Scientist: The target is a helix-turn-helix transcriptional regulator from Streptomyces: MPRFRTLHPRSESDRLGTDTRSFWPLVCRVPTRRTPRPDWVLARRVALGHRLAQLRQAAELSQEELGNLAGLERRTIQRFEAGARDPRYSDLLLLAHALRVHVTDLLL

The starting binder is a nanobody, numbered sequentially: ELQLVESGGGLVQAGGSLTVSCAASGRIPAGSIMGWSRQAPGKERELVADIRLLDRTNYADTVKGRFTISRDNAKNTLYLQMNSLKPEDTAMYYCAAETLKSPFESEDYWGQGTQVTVSG

Folding the sequences together gives this model.
Amino acid sequence: MPRFRTLHPRSESDRLGTDTRSFWPLVCRVPTRRTPRPDWVLARRVALGHRLAQLRQAAELSQEELGNLAGLERRTIQRFEAGARDPRYSDLLLLAHALRVHVTDLLL
Amino acid sequence: ELQLVESGGGLVQAGGSLTVSCAASGRIPAGSIMGWSRQAPGKERELVADIRLLDRTNYADTVKGRFTISRDNAKNTLYLQMNSLKPEDTAMYYCAAETLKSPFESEDYWGQGTQVTVSG
């Protein structure tokens, strides 16, 4: 009866902000804890994203082309450039390699 | 396919100056490092200079202060200005591009070279 894992949660009819689907597994939500970022940190994240876009444009690369050279998806590049996501250090190394710059060129 | 064609080589007296050029046919692939190498008879090919994004340049110690690499993106042309030439600078000068293919692979493109001969 292997397929019987009926306790297998279904997955997620995730939908609207008003939903309270606190239904599935008892540890059904492990909140992702994020320390709130001060405004000066968020501003630097936005500046990093703008710098990335400047270097990409100077290299005459599309977001998709940069993603291919860096081994990252286009949407990931888009989020980094918009300041919507923090790049990991490994992401910065891959981006610098693809752009043929030092990783410090991505930092202010 | 990217092709690189050097020109401007010739015979020059010691202390003189010469500029060699490299015309690229076709678009230079993004993420490329462009540069010059040289090979004297009986010696290994050696890097002379390269130029990267933001016009960052690197030079071999033997040419620092005498040679200047530059490029004109509108003309798709790379330059090497050579001043204070010495007989030791006599070599075949090659234009090159190193182009990334992926995070793990690169491909090199080379011209056929232009001869620079420094007499005296």

Colleague: All structures and binding effects here are computed rather than measured, and may be mistaken.

Scientist: The first step pairs Leu54Tyr in the binder's CDR2 loop with Thr99Glu in CDR3. What happens?

Colleague: Leu54 rests against target Leu55, while Thr99 grazes target Arg100. Predicted affinity falls, so the start remains the reference, our best design so far. The variant has no reliable pose, and neither substitution can be blamed alone.

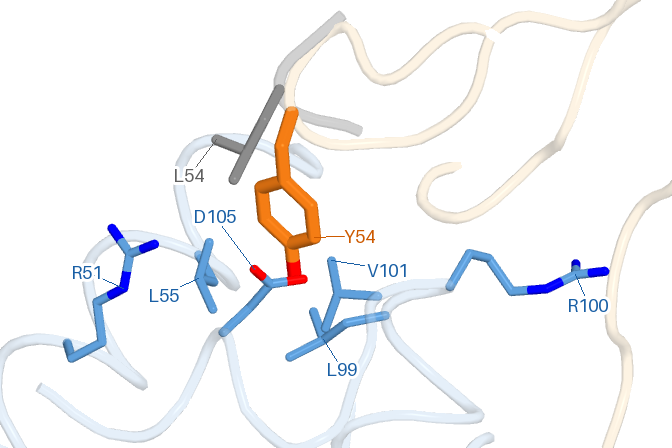
Leu54Tyr is overlaid on the earlier pose near target Leu55, with the old side chain gray, the new one orange and target residues blue. Throughout, dashed lines are the polar contacts of just the one model drawn; some don't hold up in repeat predictions, and the text doesn't count them.

Scientist: What about Arg27Asn with Ile33Lys, both in CDR1?

Colleague: Arg27 has no steady partner here, and Ile33 lies against target Arg100. Computed binding goes down sharply, and no pose is trustworthy. Lysine beside arginine may cause repulsion, though its effect isn't isolated.

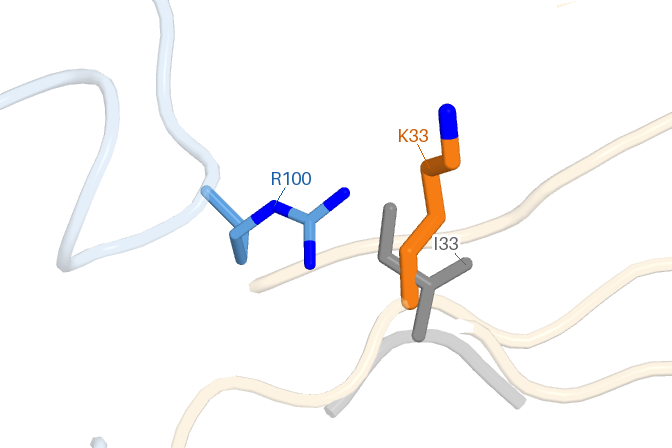
Ile33Lys is shown beside target Arg100.

Scientist: And Gly31Asn, in the same loop?

Colleague: Gly31 hydrogen-bonds through its backbone to target Arg100. Predicted affinity rises, and this becomes the reference. Asn31 hydrogen-bonds to the backbone of target Ala98 and contacts target Leu99, probably giving the loop an anchor that glycine, lacking a side chain, cannot supply.

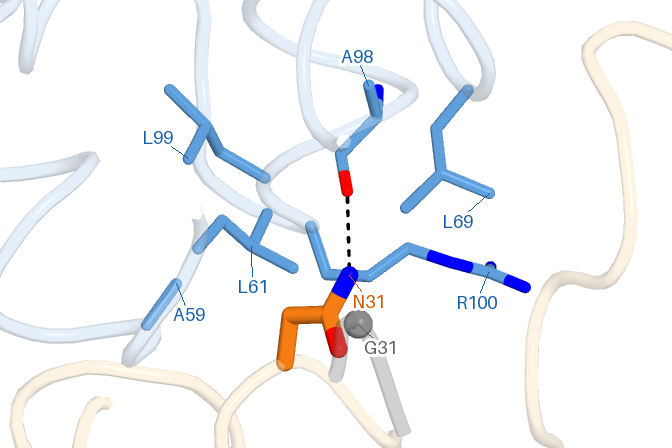
Gly31Asn is shown with target Ala98, Leu99 and Arg100.

Scientist: How do Arg52Asn and Leu53Thr fare together in CDR2?

Colleague: Arg52 only brushes target Arg100, whereas Leu53 nestles against target Ala58, Ala59 and Val101. The variant is a poorer predicted binder. Asn52 bonds to the backbone of target Arg100, but the pose shifts, Thr53 makes little contact, and binder Asn31 loses its hydrogen bond. The lost packing and anchor may both matter.

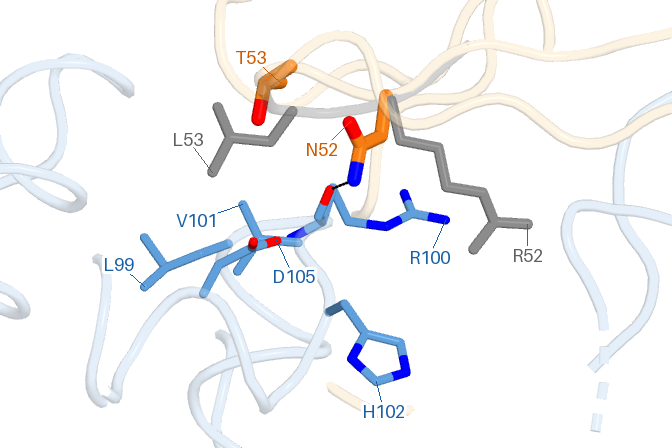
Arg52Asn and Leu53Thr appear near target Arg100 and Val101, with the old binder overlaid on the new pose.

Scientist: What does Ala30Pro do in CDR1?

Colleague: Ala30 sits against target Ala59 and Glu60, where a helix ends. Computed binding goes up, and the substitution joins the reference. Pro30 keeps those contacts, and binder Asn31 now reaches target Ala59. Proline restricts the backbone, so it may hold the loop in a suitable shape.

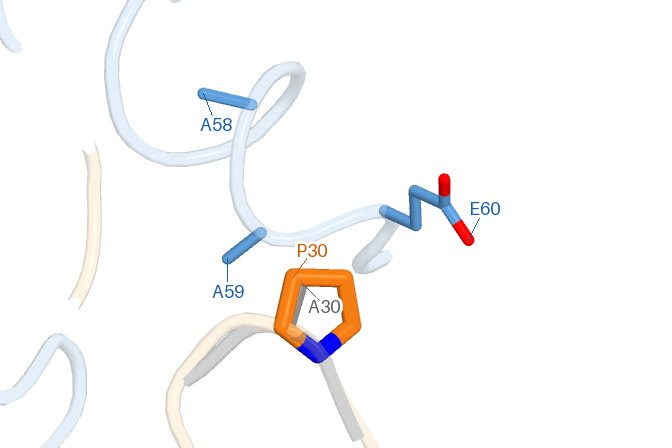
Ala30Pro is shown with target Ala58, Ala59 and Glu60.

Scientist: And Glu98Lys in CDR3?

Colleague: Glu98 forms a salt bridge with target Arg100. Predicted affinity falls. Lys98 hardly contacts that arginine, and the likely cost is exchanging an attractive pair for like charges.

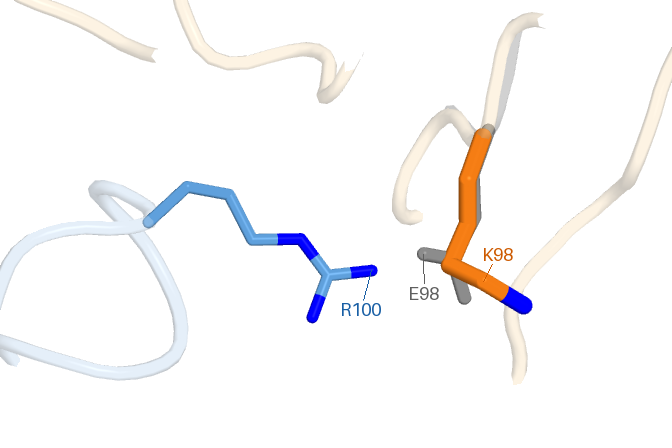
Glu98Lys is shown beside target Arg100.

Scientist: Further along CDR3, what about Pro103Phe?

Colleague: Pro103 contacts target Leu69 and Ala70, and its backbone hydrogen-bonds to target His97. Computed binding is about level, so the reference keeps proline. In a shifted pose, Phe103 meets target Ala70, Gly71 and Leu94, apparently an even trade.

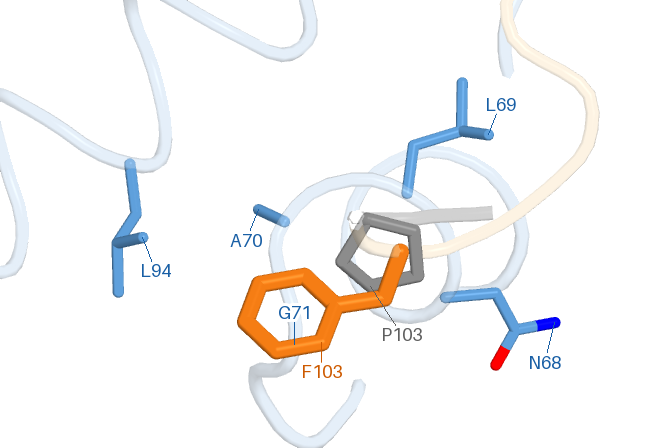
Pro103Phe appears near target Ala70, Gly71 and Leu94, with the old binder overlaid on the new pose.

Scientist: What happens with Asn31Ser?

Colleague: Asn31 touches target Ala59 and Leu99 and bonds to the backbone of target Ala98. This is a poorer predicted binder. Ser31 retains only the Leu99 contact. Serine can form hydrogen bonds, but is probably too short to make this one.

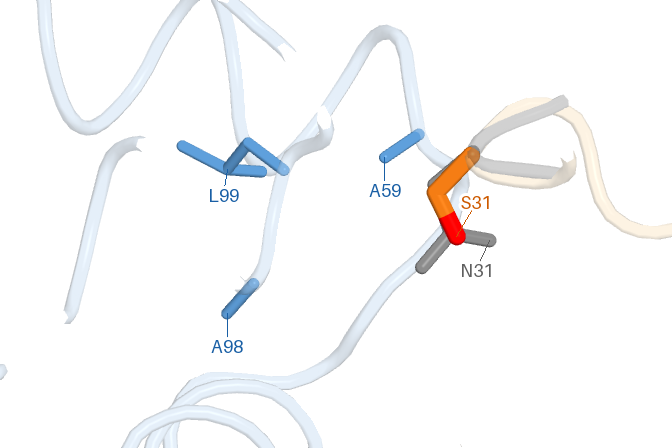
Asn31Ser appears near target Ala59, Ala98 and Leu99, with the old binder overlaid on the new pose.

Scientist: And Arg52Leu by itself?

Colleague: Arg52 has just a glancing contact with target Arg100. Predicted affinity falls steeply. Leu52 settles against target Arg100 and Val101, but binder Asn31 swaps its partners for target Leu69 and Arg100. Both variants that replace Arg52 lose the bond to target Ala98, suggesting that this arginine supports the interface indirectly.

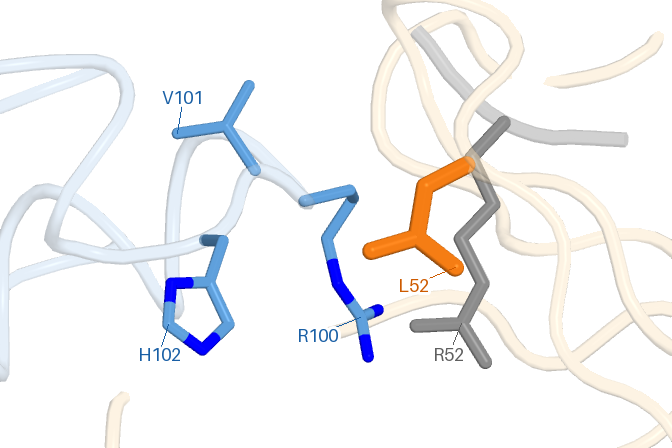
Arg52Leu is shown with target Arg100, Val101 and His102.

Scientist: How does Leu100Phe in CDR3 compare?

Colleague: Binder Leu100 lies among target Leu69, His97, Ala98 and Arg100. Predicted affinity is essentially unchanged, and leucine stays. Phe100 keeps the same partners while the pose shifts, so the site seems to accommodate a larger hydrophobic group without rewarding it.

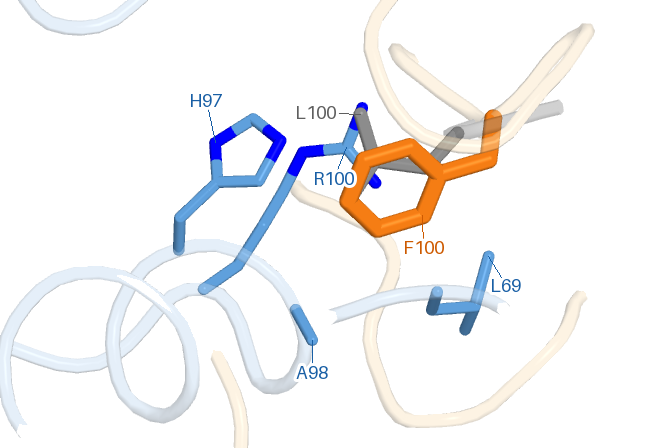
Leu100Phe appears among target Leu69, His97, Ala98 and Arg100, with the old binder overlaid on the new pose.

Scientist: What about Asn31Ile?

Colleague: Asn31 combines its hydrogen bond to target Ala98 with packing against target Ala59 and Leu99. Computed binding goes down. Ile31 preserves that packing, but its nonpolar side chain cannot make the bond, which suggests that filling the space is insufficient.

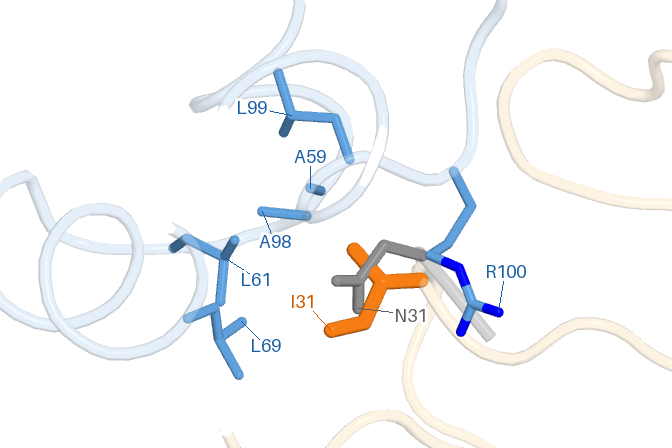
Asn31Ile is shown with target Ala59, Ala98 and Leu99.

Scientist: And Lys101Leu in CDR3?

Colleague: Lys101 only skims target Leu69. Computed binding holds roughly steady, leaving the reference as it is. Leu101 is just as peripheral, which probably explains why removing the charge matters little.

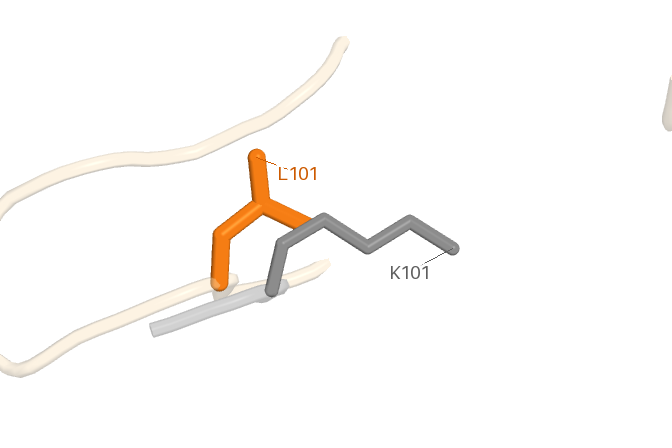
Lys101Leu is shown with the old binder overlaid on the new pose and no target residue close enough to draw.

Scientist: What does Asn31Pro do?

Colleague: It replaces the side chain that meets target Ala59, Ala98 and Leu99. The result is a far poorer predicted binder. Pro31 contacts target Leu61, Leu69, Leu99 and Arg100, but the hydrogen bond is gone, and binder Pro30 loses target Ala59. Consecutive prolines may also distort the loop.

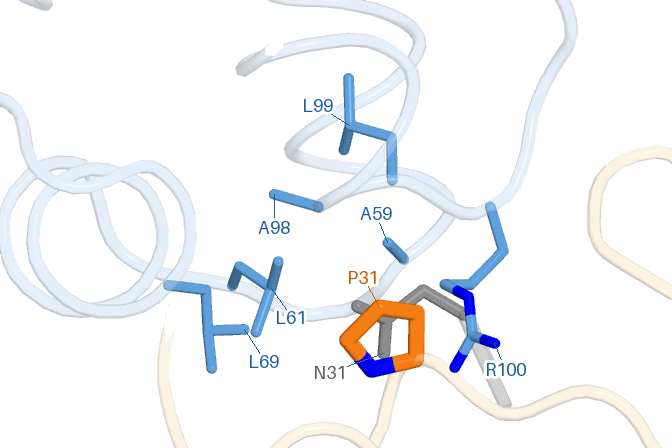
Asn31Pro appears near target Leu61, Leu69, Ala98 and Leu99, with the old binder overlaid on the new pose.

Scientist: The next step combines Glu98Asp and Lys101Ile. How does it fare?

Colleague: Glu98 pairs with target Arg100, and Lys101 grazes target Leu69. Predicted affinity rises, and both substitutions enter the reference. Asp98 keeps the salt bridge and adds a backbone hydrogen bond to that arginine, while Ile101 remains marginal. The shorter acid may permit a closer fit, but this step doesn't separate the two substitutions.

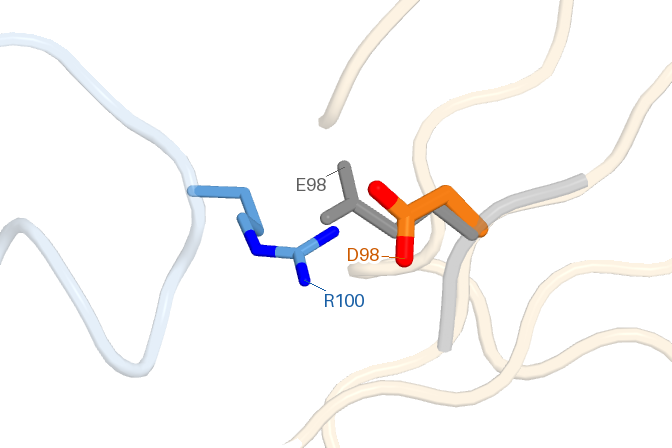
Glu98Asp is shown beside target Arg100.

Scientist: What about Arg27Thr in CDR1 with Ser102Arg in CDR3?

Colleague: In the current reference, Arg27 forms a salt bridge with target Glu60, and Ser102 brushes target Leu69. Computed binding goes down. Thr27 has no steady partner and Arg102 scarcely reaches the target, although binder Phe104 gains contact with target Leu94 and His97. The lost salt bridge is a plausible cause, but either substitution could contribute.

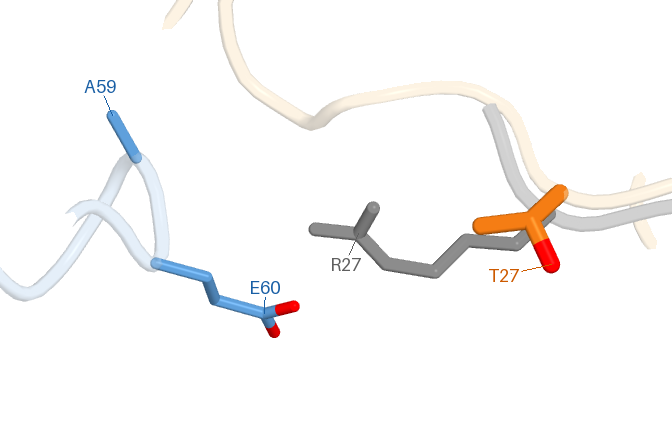
Arg27Thr is shown with target Ala59 and Glu60.

Scientist: And Arg56Lys in CDR2?

Colleague: Arg56 makes a salt bridge with target Asp105, close to the like charge of target Arg51. Predicted affinity stays about the same, so arginine is retained. Lys56 preserves the bridge, suggesting that either positive side chain serves.

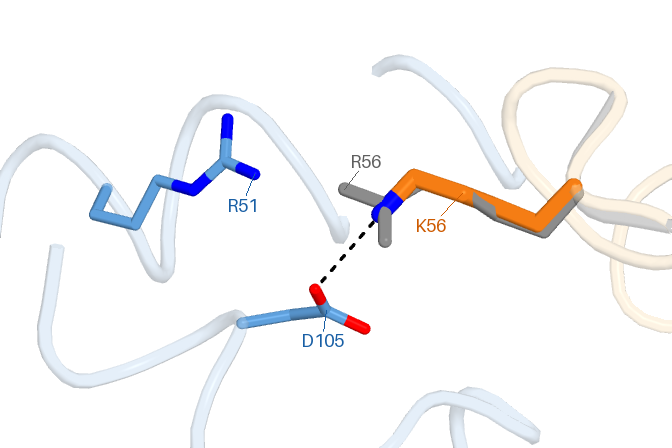
Arg56Lys is shown with target Arg51 and Asp105.

Scientist: Which design comes out best overall?

Colleague: The one carrying Ala30Pro, Gly31Asn, Glu98Asp and Lys101Ile. It is a far better predicted binder than the start, with a confidently modelled interface: ELQLVESGGGLVQAGGSLTVSCAASGRIPPNSIMGWSRQAPGKERELVADIRLLDRTNYADTVKGRFTISRDNAKNTLYLQMNSLKPEDTAMYYCAADTLISPFESEDYWGQGTQVTVSG

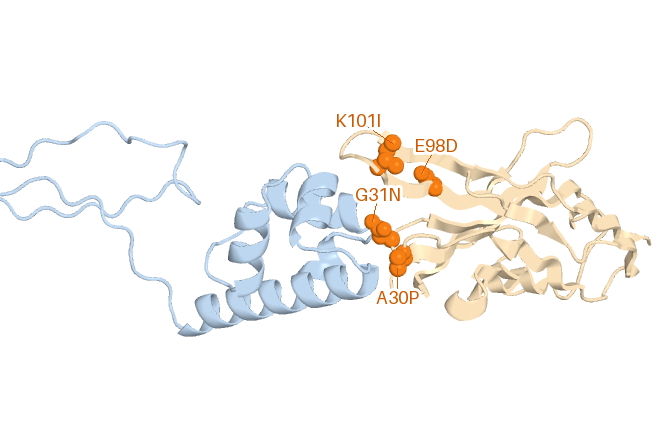
The final complex shows the target in pale blue and the binder in pale orange, with side chains that differ from the start as orange spheres.

Scientist: So what does this target want from a binder?

Colleague: The predictions favor surrounding target Arg100 with an acid at binder position 98, aspartate in the best design, and the hydrophobic binder residues Ile33 and Leu100. In CDR1, they favor proline at 30 and asparagine at 31, whose length and polarity seem suited to the backbone of target Ala98.

Nonpolar contacts extend the interface: binder Leu53 and Leu54 cover the target helix bearing Leu55, Ala58 and Ala59, and binder Pro103 meets target Leu69. Positive side chains at binder positions 27 and 56 complement target Glu60 and Asp105. Phenylalanine is tolerated at binder position 100 or 103, as is lysine at 56, without predicted gain.

The predictions argue against a positive charge at binder position 98, against replacing Asn31, and against replacing Arg52 despite its scant direct contact. Less certainly, because the evidence comes from paired substitutions, they also disfavor more polar side chains at binder positions 33, 53 and 54.